# Tuning a nanobody against a Bdellovibrio DNA repair protein

Target, a DNA repair protein from an unclassified Bdellovibrio: MVRTSILKTNVKSHYVIDSAEKVFQLLNPNYNAYAEEFWGVYLTHQMELIKMSMVHKGTLNSCKIHPRDLFREAVHANAFALIIAHNHTSQNVEPSLEDIRITKKLLKCAKLLEIPILDHVIYTKEKYFSFGEAKLF

Starting nanobody (both chains numbered sequentially): QVQLQESGGGLVQPGGSLRLSCAASGSNFRFLIIGWYRQVPGKERELVATIAPDGEADFADSARGRFTISRGNAKNTVYLQMNNLKPEDTAVYYCWSEYVLREGDETWGQGTQVTVSS

All structures and binding effects here are computational predictions, with no experimental measurements behind them.

## Variant 1

Problem: Does p.Ile34Met + p.Ala52Leu + p.Pro53Ile + p.Tyr99Asn improve binding to the target?

Solution: Yes, it is predicted to, and this becomes the working design. In CDR2, Pro53 only grazes target Leu97, whereas the branched Ile53 rests against target Leu97 and Ile100, a good hydrophobic match. In CDR3, Asn99 swaps tyrosine's packing against target Leu136 for a hydrogen bond to that residue's backbone.

Binder positions 34 and 52 make no lasting contact before or after. Elsewhere, binder Asp54, Val100 and Leu101 gain packing, though Asp54 loses its salt bridge to target Arg101. No single mutation can take the credit.

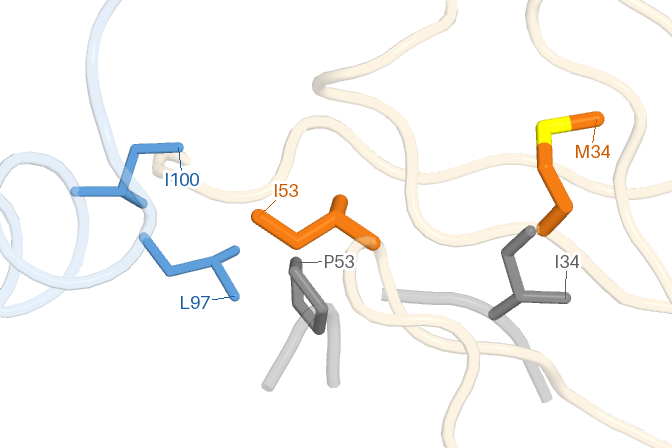
Mutations p.Pro53Ile and p.Ile34Met with target Leu97 and Ile100, showing old side chains in gray, new ones in orange and target residues in blue. Only one of the repeated predictions is pictured each time, with dashes for its possible hydrogen bonds; a bond that most other predictions lack is treated as absent in the text.

## Variant 2

Problem: Is p.Asn28Ser + p.Arg30Phe + p.Phe31Leu + p.Val100Ile worth making?

Solution: Probably not; predicted binding falls sharply, and no reliable pose emerges. In the working design's CDR1, Asn28 hydrogen-bonds to the backbone of target Ala134, Arg30 pairs with target Glu94, and Phe31 lies against target Pro95, Ile100, Phe129 and Leu136. Binder Val100 also touches target Ile100. Losing both a positive charge and the ring at 31 could plausibly loosen the loop's grip.

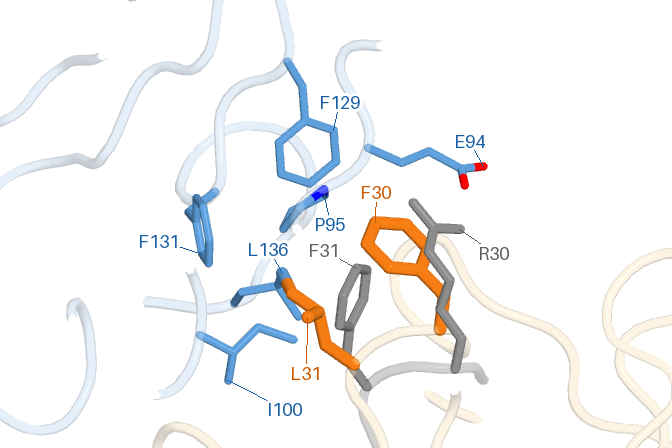
Mutations p.Phe31Leu and p.Arg30Phe with target Glu94, Pro95, Ile100, Phe129, Phe131 and Leu136.

## Variant 3

Problem: How does p.Asn28Trp + p.Arg30Gly + p.Ile53Leu + p.Asp54Ser fare against the working design?

Solution: It fares far worse in the prediction, which cannot place the binder with confidence. Glycine removes the side chain that pairs with target Glu94, and tryptophan puts bulk where Asn28 bonds to the target backbone. Both CDR2 residues touching target Leu97 change too, so the blame cannot be assigned.

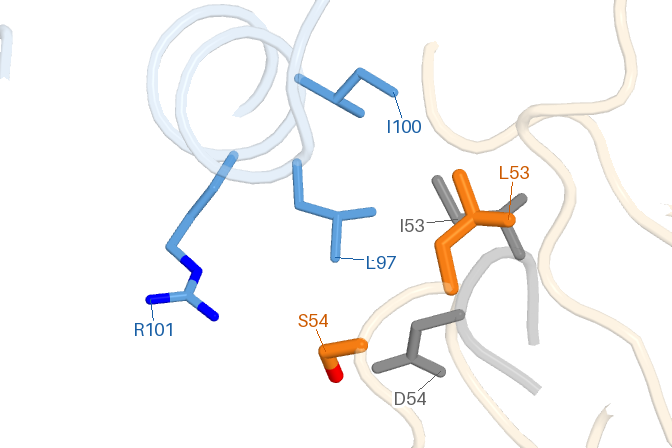
Mutations p.Ile53Leu and p.Asp54Ser with target Leu97, Ile100 and Arg101.

## Variant 4

Problem: Is p.Asn28Gln + p.Arg30Lys + p.Ile53Leu + p.Leu101Asn neutral for binding?

Solution: No, it is predicted to be highly detrimental, leaving no dependable pose. The first three swaps conserve chemical character, but the last does not. Binder Leu101, in CDR3, nestles among target Thr103, Lys104, Leu107, Phe131, Leu136 and Phe137. A polar amide suits that largely greasy pocket poorly, making it a reasonable but unproven suspect.

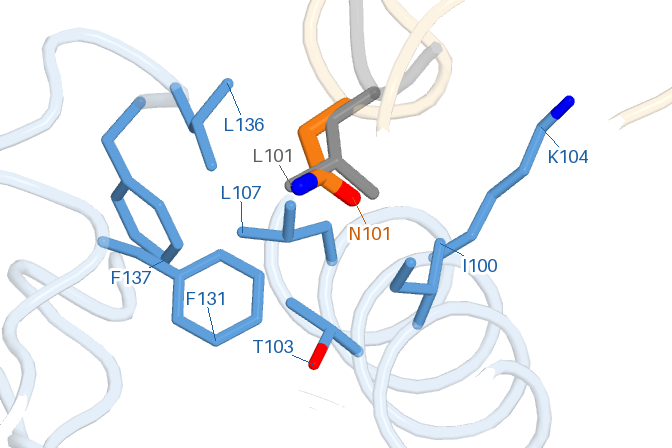
Mutation p.Leu101Asn with target Thr103, Lys104, Leu107, Phe131, Leu136 and Phe137.

## Variant 5

Problem: Does p.Phe31Tyr + p.Asn99Gln + p.Val100Ile + p.Arg102Thr hurt or help?

Solution: It hurts predicted binding badly, and the pose becomes uncertain. Tyrosine brings a hydroxyl to Phe31's hydrophobic surroundings, glutamine lengthens the side chain bonding to target Leu136, and isoleucine enlarges binder Val100. Threonine shortens Arg102, which leans on target Phe137 and hydrogen-bonds to its backbone. Any of these could disturb the fit.

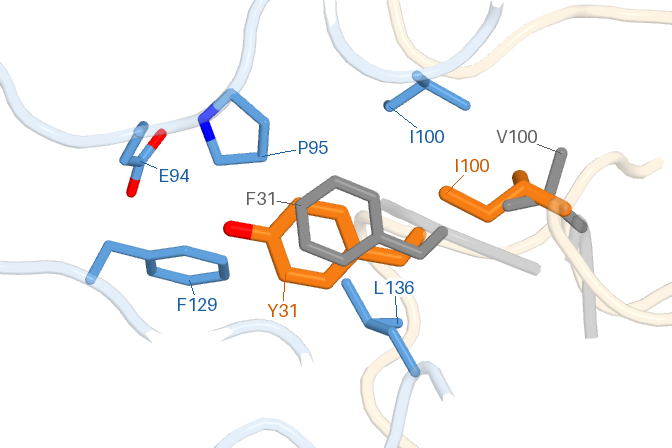
Mutations p.Phe31Tyr and p.Val100Ile with target Glu94, Pro95, Ile100, Phe129 and Leu136.

## Variant 6

Problem: Does p.Phe31Gly + p.Leu101Met improve binding?

Solution: No, modelled binding is much worse, with no convincing placement. Both mutations alter broadly packed binder residues. Glycine removes the ring lying against target Pro95 and Ile100, while methionine stays hydrophobic but loses leucine's branched shape. The missing ring may be explanation enough, so this says little about methionine alone.

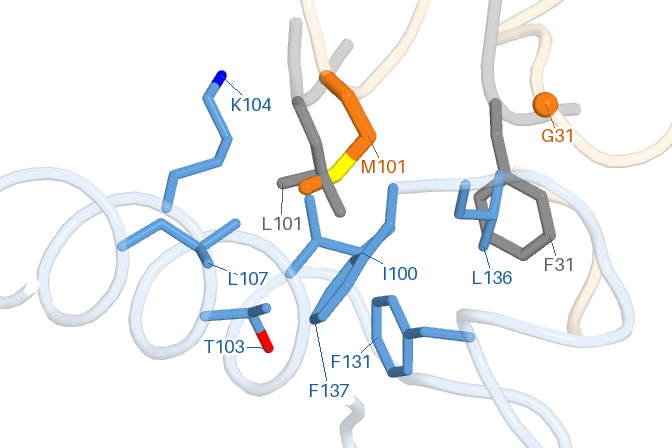
Mutations p.Leu101Met and p.Phe31Gly with target Ile100, Leu107, Phe131, Leu136 and Phe137.

## Variant 7

Problem: Is p.Ile53Leu + p.Leu101Gln worth a try?

Solution: Probably not; a steep drop in binding is predicted, without a trustworthy pose. Leucine at 53 moves the branch point of a side chain touching target Leu97 and Ile100. Glutamine at 101 offers a polar group to target Leu107, Phe131 and Phe137. That looks the greater mismatch, though the effects are not separated.

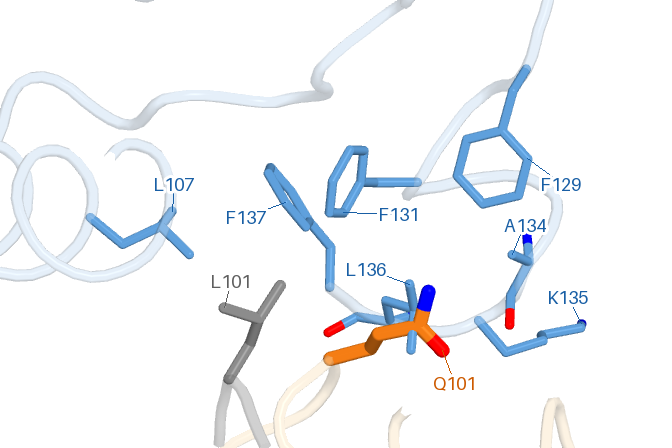
Mutation p.Leu101Gln, laid onto the earlier design's pose, with target Leu107, Phe131, Leu136 and Phe137.

## Variant 8

Problem: How does p.Ile53Phe + p.Val100Ile + p.Leu101Gln + p.Arg102Ser compare with the working design?

Solution: It is predicted to fare far worse, again with no reliable pose. Glutamine once more replaces the leucine in the target's hydrophobic pocket, and serine is much shorter than the arginine resting on target Phe137. The bulkier residues at binder positions 53 and 100 cannot be judged independently.

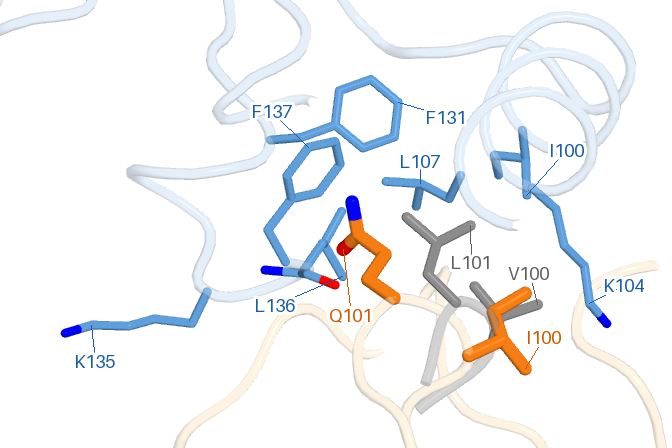
Mutations p.Leu101Gln and p.Val100Ile, laid onto the earlier design's pose, with target Ile100, Lys104, Leu107, Phe131 and Phe137.

## Variant 9

Problem: Is p.Asp54Leu a neutral change?

Solution: No, it is strongly detrimental to predicted binding, and confidence in the pose disappears. Binder Asp54 currently just packs against target Leu97, a contact that leucine might seem to suit. But the starting design shows that aspartate can also pair with target Arg101. The likely lesson is that this spot favors a negative charge, even when the salt bridge is absent from one model.

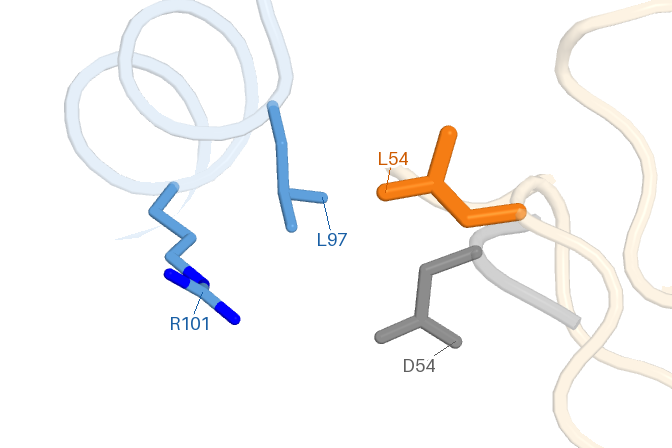
Mutation p.Asp54Leu with target Leu97 and Arg101.

## Variant 10

Problem: Does p.Asn28Ile hurt or help?

Solution: It helps predicted binding and joins the working design. Binder position 28 gives up its hydrogen bond to the backbone of target Ala134 and instead packs against target Phe129. A nonpolar side chain against an aromatic ring is apparently the better bargain.

Other contacts shift too. Binder Arg30 gains a hydrogen bond to the backbone of target Pro95, Phe31 reaches target Phe131, and Asp54 recovers its salt bridge to target Arg101. Binder Val100 loses touch with target Ile100.

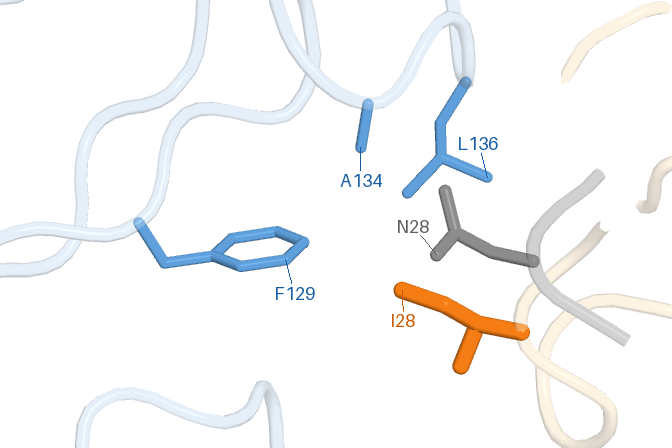
Mutation p.Asn28Ile with target Phe129, Ala134 and Leu136.

## Variant 11

Problem: Does p.Ser27Gly + p.Asp54Tyr + p.Leu101Phe + p.Arg102Thr improve binding?

Solution: No, computed binding is far worse, and the pose is unresolved. Binder Ser27 only brushes target Leu136, so the other mutations are likelier causes. Tyrosine removes the charge paired with target Arg101, phenylalanine may crowd the pocket that leucine fills, and threonine replaces the arginine holding target Phe137.

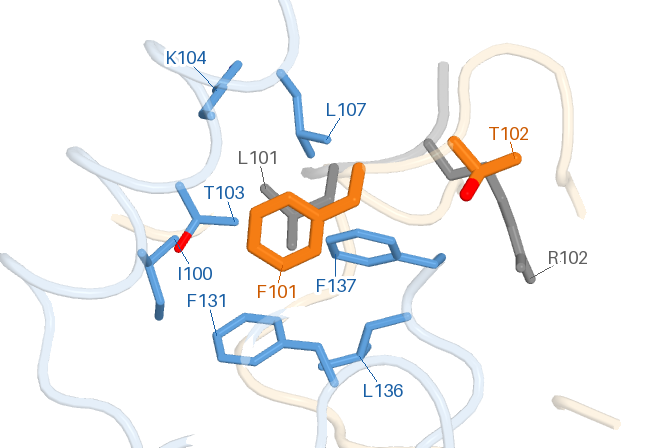
Mutations p.Leu101Phe and p.Arg102Thr with target Thr103, Lys104, Leu107, Phe131 and Phe137.

## Variant 12

Problem: Is p.Arg30Leu + p.Val100Ile worth making?

Solution: Probably not; binding is predicted to fall, though less drastically. Leu30 keeps arginine's packing against target Ile100 but loses the hydrogen bond to the backbone of target Pro95. Binder position 100 touches target Lys104 as either valine or isoleucine. The lost bond is the visible difference, suggesting that position 30 needs more than packing, although the mutations are not tested separately.

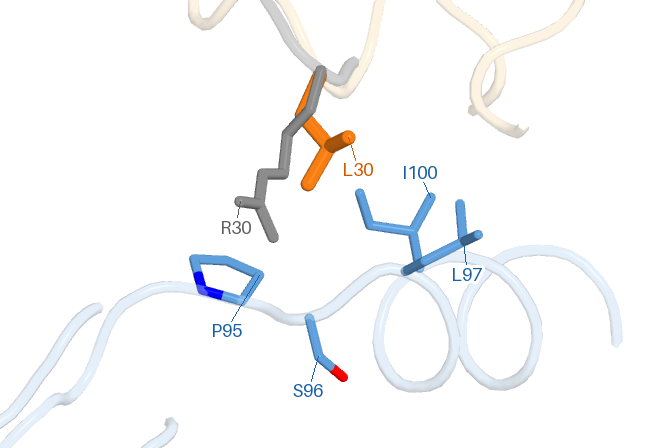
Mutation p.Arg30Leu with target Pro95, Ser96, Leu97 and Ile100.

## Variant 13

Problem: How does p.Phe31Asn fare against the working design?

Solution: It fares far worse in the prediction, with no credible pose. Binder Phe31 spans target Pro95, Ile100, Phe131 and Leu136, and a small polar amide is a poor substitute on that nonpolar surface. This mutation stands alone, so it is the clearest evidence that the ring acts as an anchor.

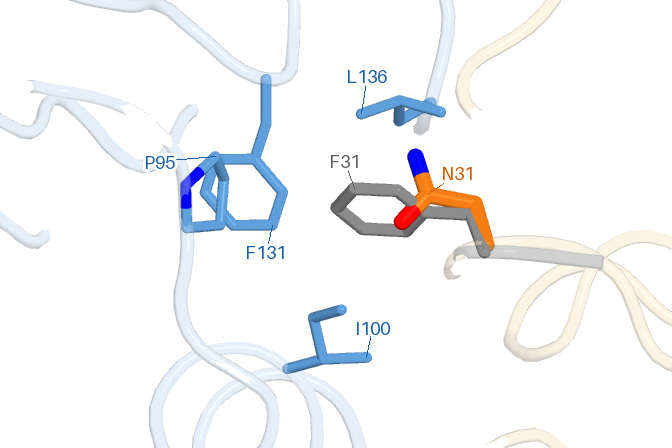
Mutation p.Phe31Asn, laid onto the earlier design's pose, with target Pro95, Ile100, Phe131 and Leu136.

## Variant 14

Problem: Is p.Ile28Asn + p.Phe31Leu + p.Asp54Asn + p.Asn99Tyr neutral for binding?

Solution: No, it is expected to be very detrimental, and the binder cannot be placed reliably. The reversions at 28 and 99 undo the changes that brought packing against target Phe129 and a backbone bond to target Leu136. Leucine also shrinks the anchor at 31, and asparagine at 54 neutralizes the partner of target Arg101. These losses may compound.

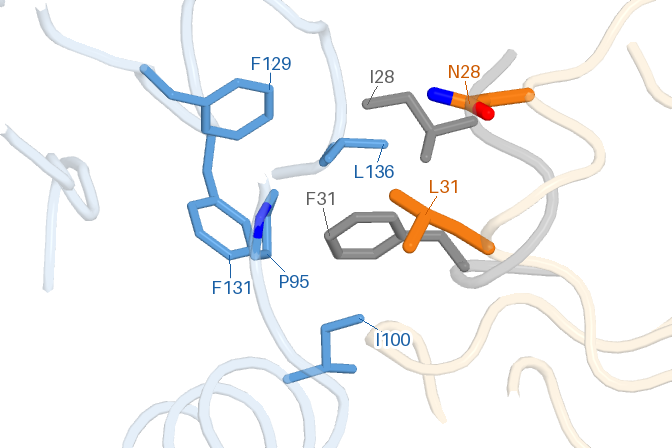
Mutations p.Phe31Leu and p.Ile28Asn with target Pro95, Ile100, Phe129, Phe131 and Leu136.

## Variant 15

Problem: Does p.Ser27Thr + p.Ile33Asp hurt or help?

Solution: It helps predicted binding, and both CDR1 mutations enter the working design. Thr27 only skims target Leu136, as serine does, and position 33 has no lasting target contact either way. Binder Val100 even loses its packing against target Lys104, and Arg102 its hydrogen bond to the backbone of target Phe137. The contacts do not explain this gain.

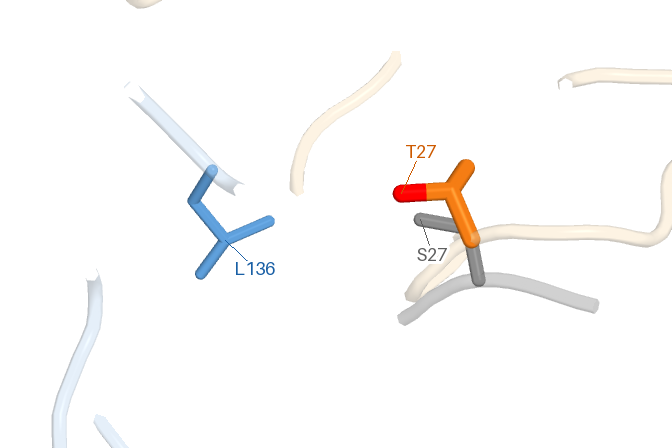
Mutation p.Ser27Thr with target Leu136.

## The best design

The best design carries p.Ser27Thr + p.Asn28Ile + p.Ile33Asp + p.Ile34Met + p.Ala52Leu + p.Pro53Ile + p.Tyr99Asn, from variants 1, 10 and 15. It is predicted to bind far better than the starting nanobody, with a confidently modelled interface.

Final sequence: QVQLQESGGGLVQPGGSLRLSCAASGTIFRFLDMGWYRQVPGKERELVATILIDGEADFADSARGRFTISRGNAKNTVYLQMNNLKPEDTAVYYCWSENVLREGDETWGQGTQVTVSS

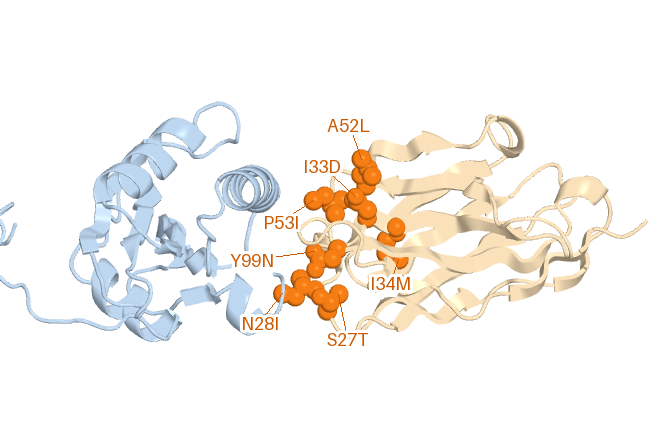
The whole final complex, with the target pale blue, the binder pale orange and side chains that differ from the start as orange spheres.

## What this target wants

The predictions favor two hydrophobic anchors on the binder. Phe31 covers target Pro95, Ile100, Phe131 and Leu136, while Leu101 sits among target Thr103, Lys104, Leu107, Phe131 and Phe137. Isoleucines extend the packing, at 28 against target Phe129 and at 53 against target Leu97 and Ile100.

Around these, the models favor matched polar partners: binder Arg30 for target Glu94 and the Pro95 backbone, Asp54 for target Arg101, and Asn99 for the backbone of target Leu136. Binder Arg102 supplies a long side chain against target Phe137.

The clearest things to avoid are a small polar residue at 31 and a hydrophobic replacement for Asp54, since each alone causes a large predicted loss. Every variant replacing Arg30, Leu101 or Arg102 also fares worse, though always alongside other mutations, so the predictions favor keeping them on less direct evidence.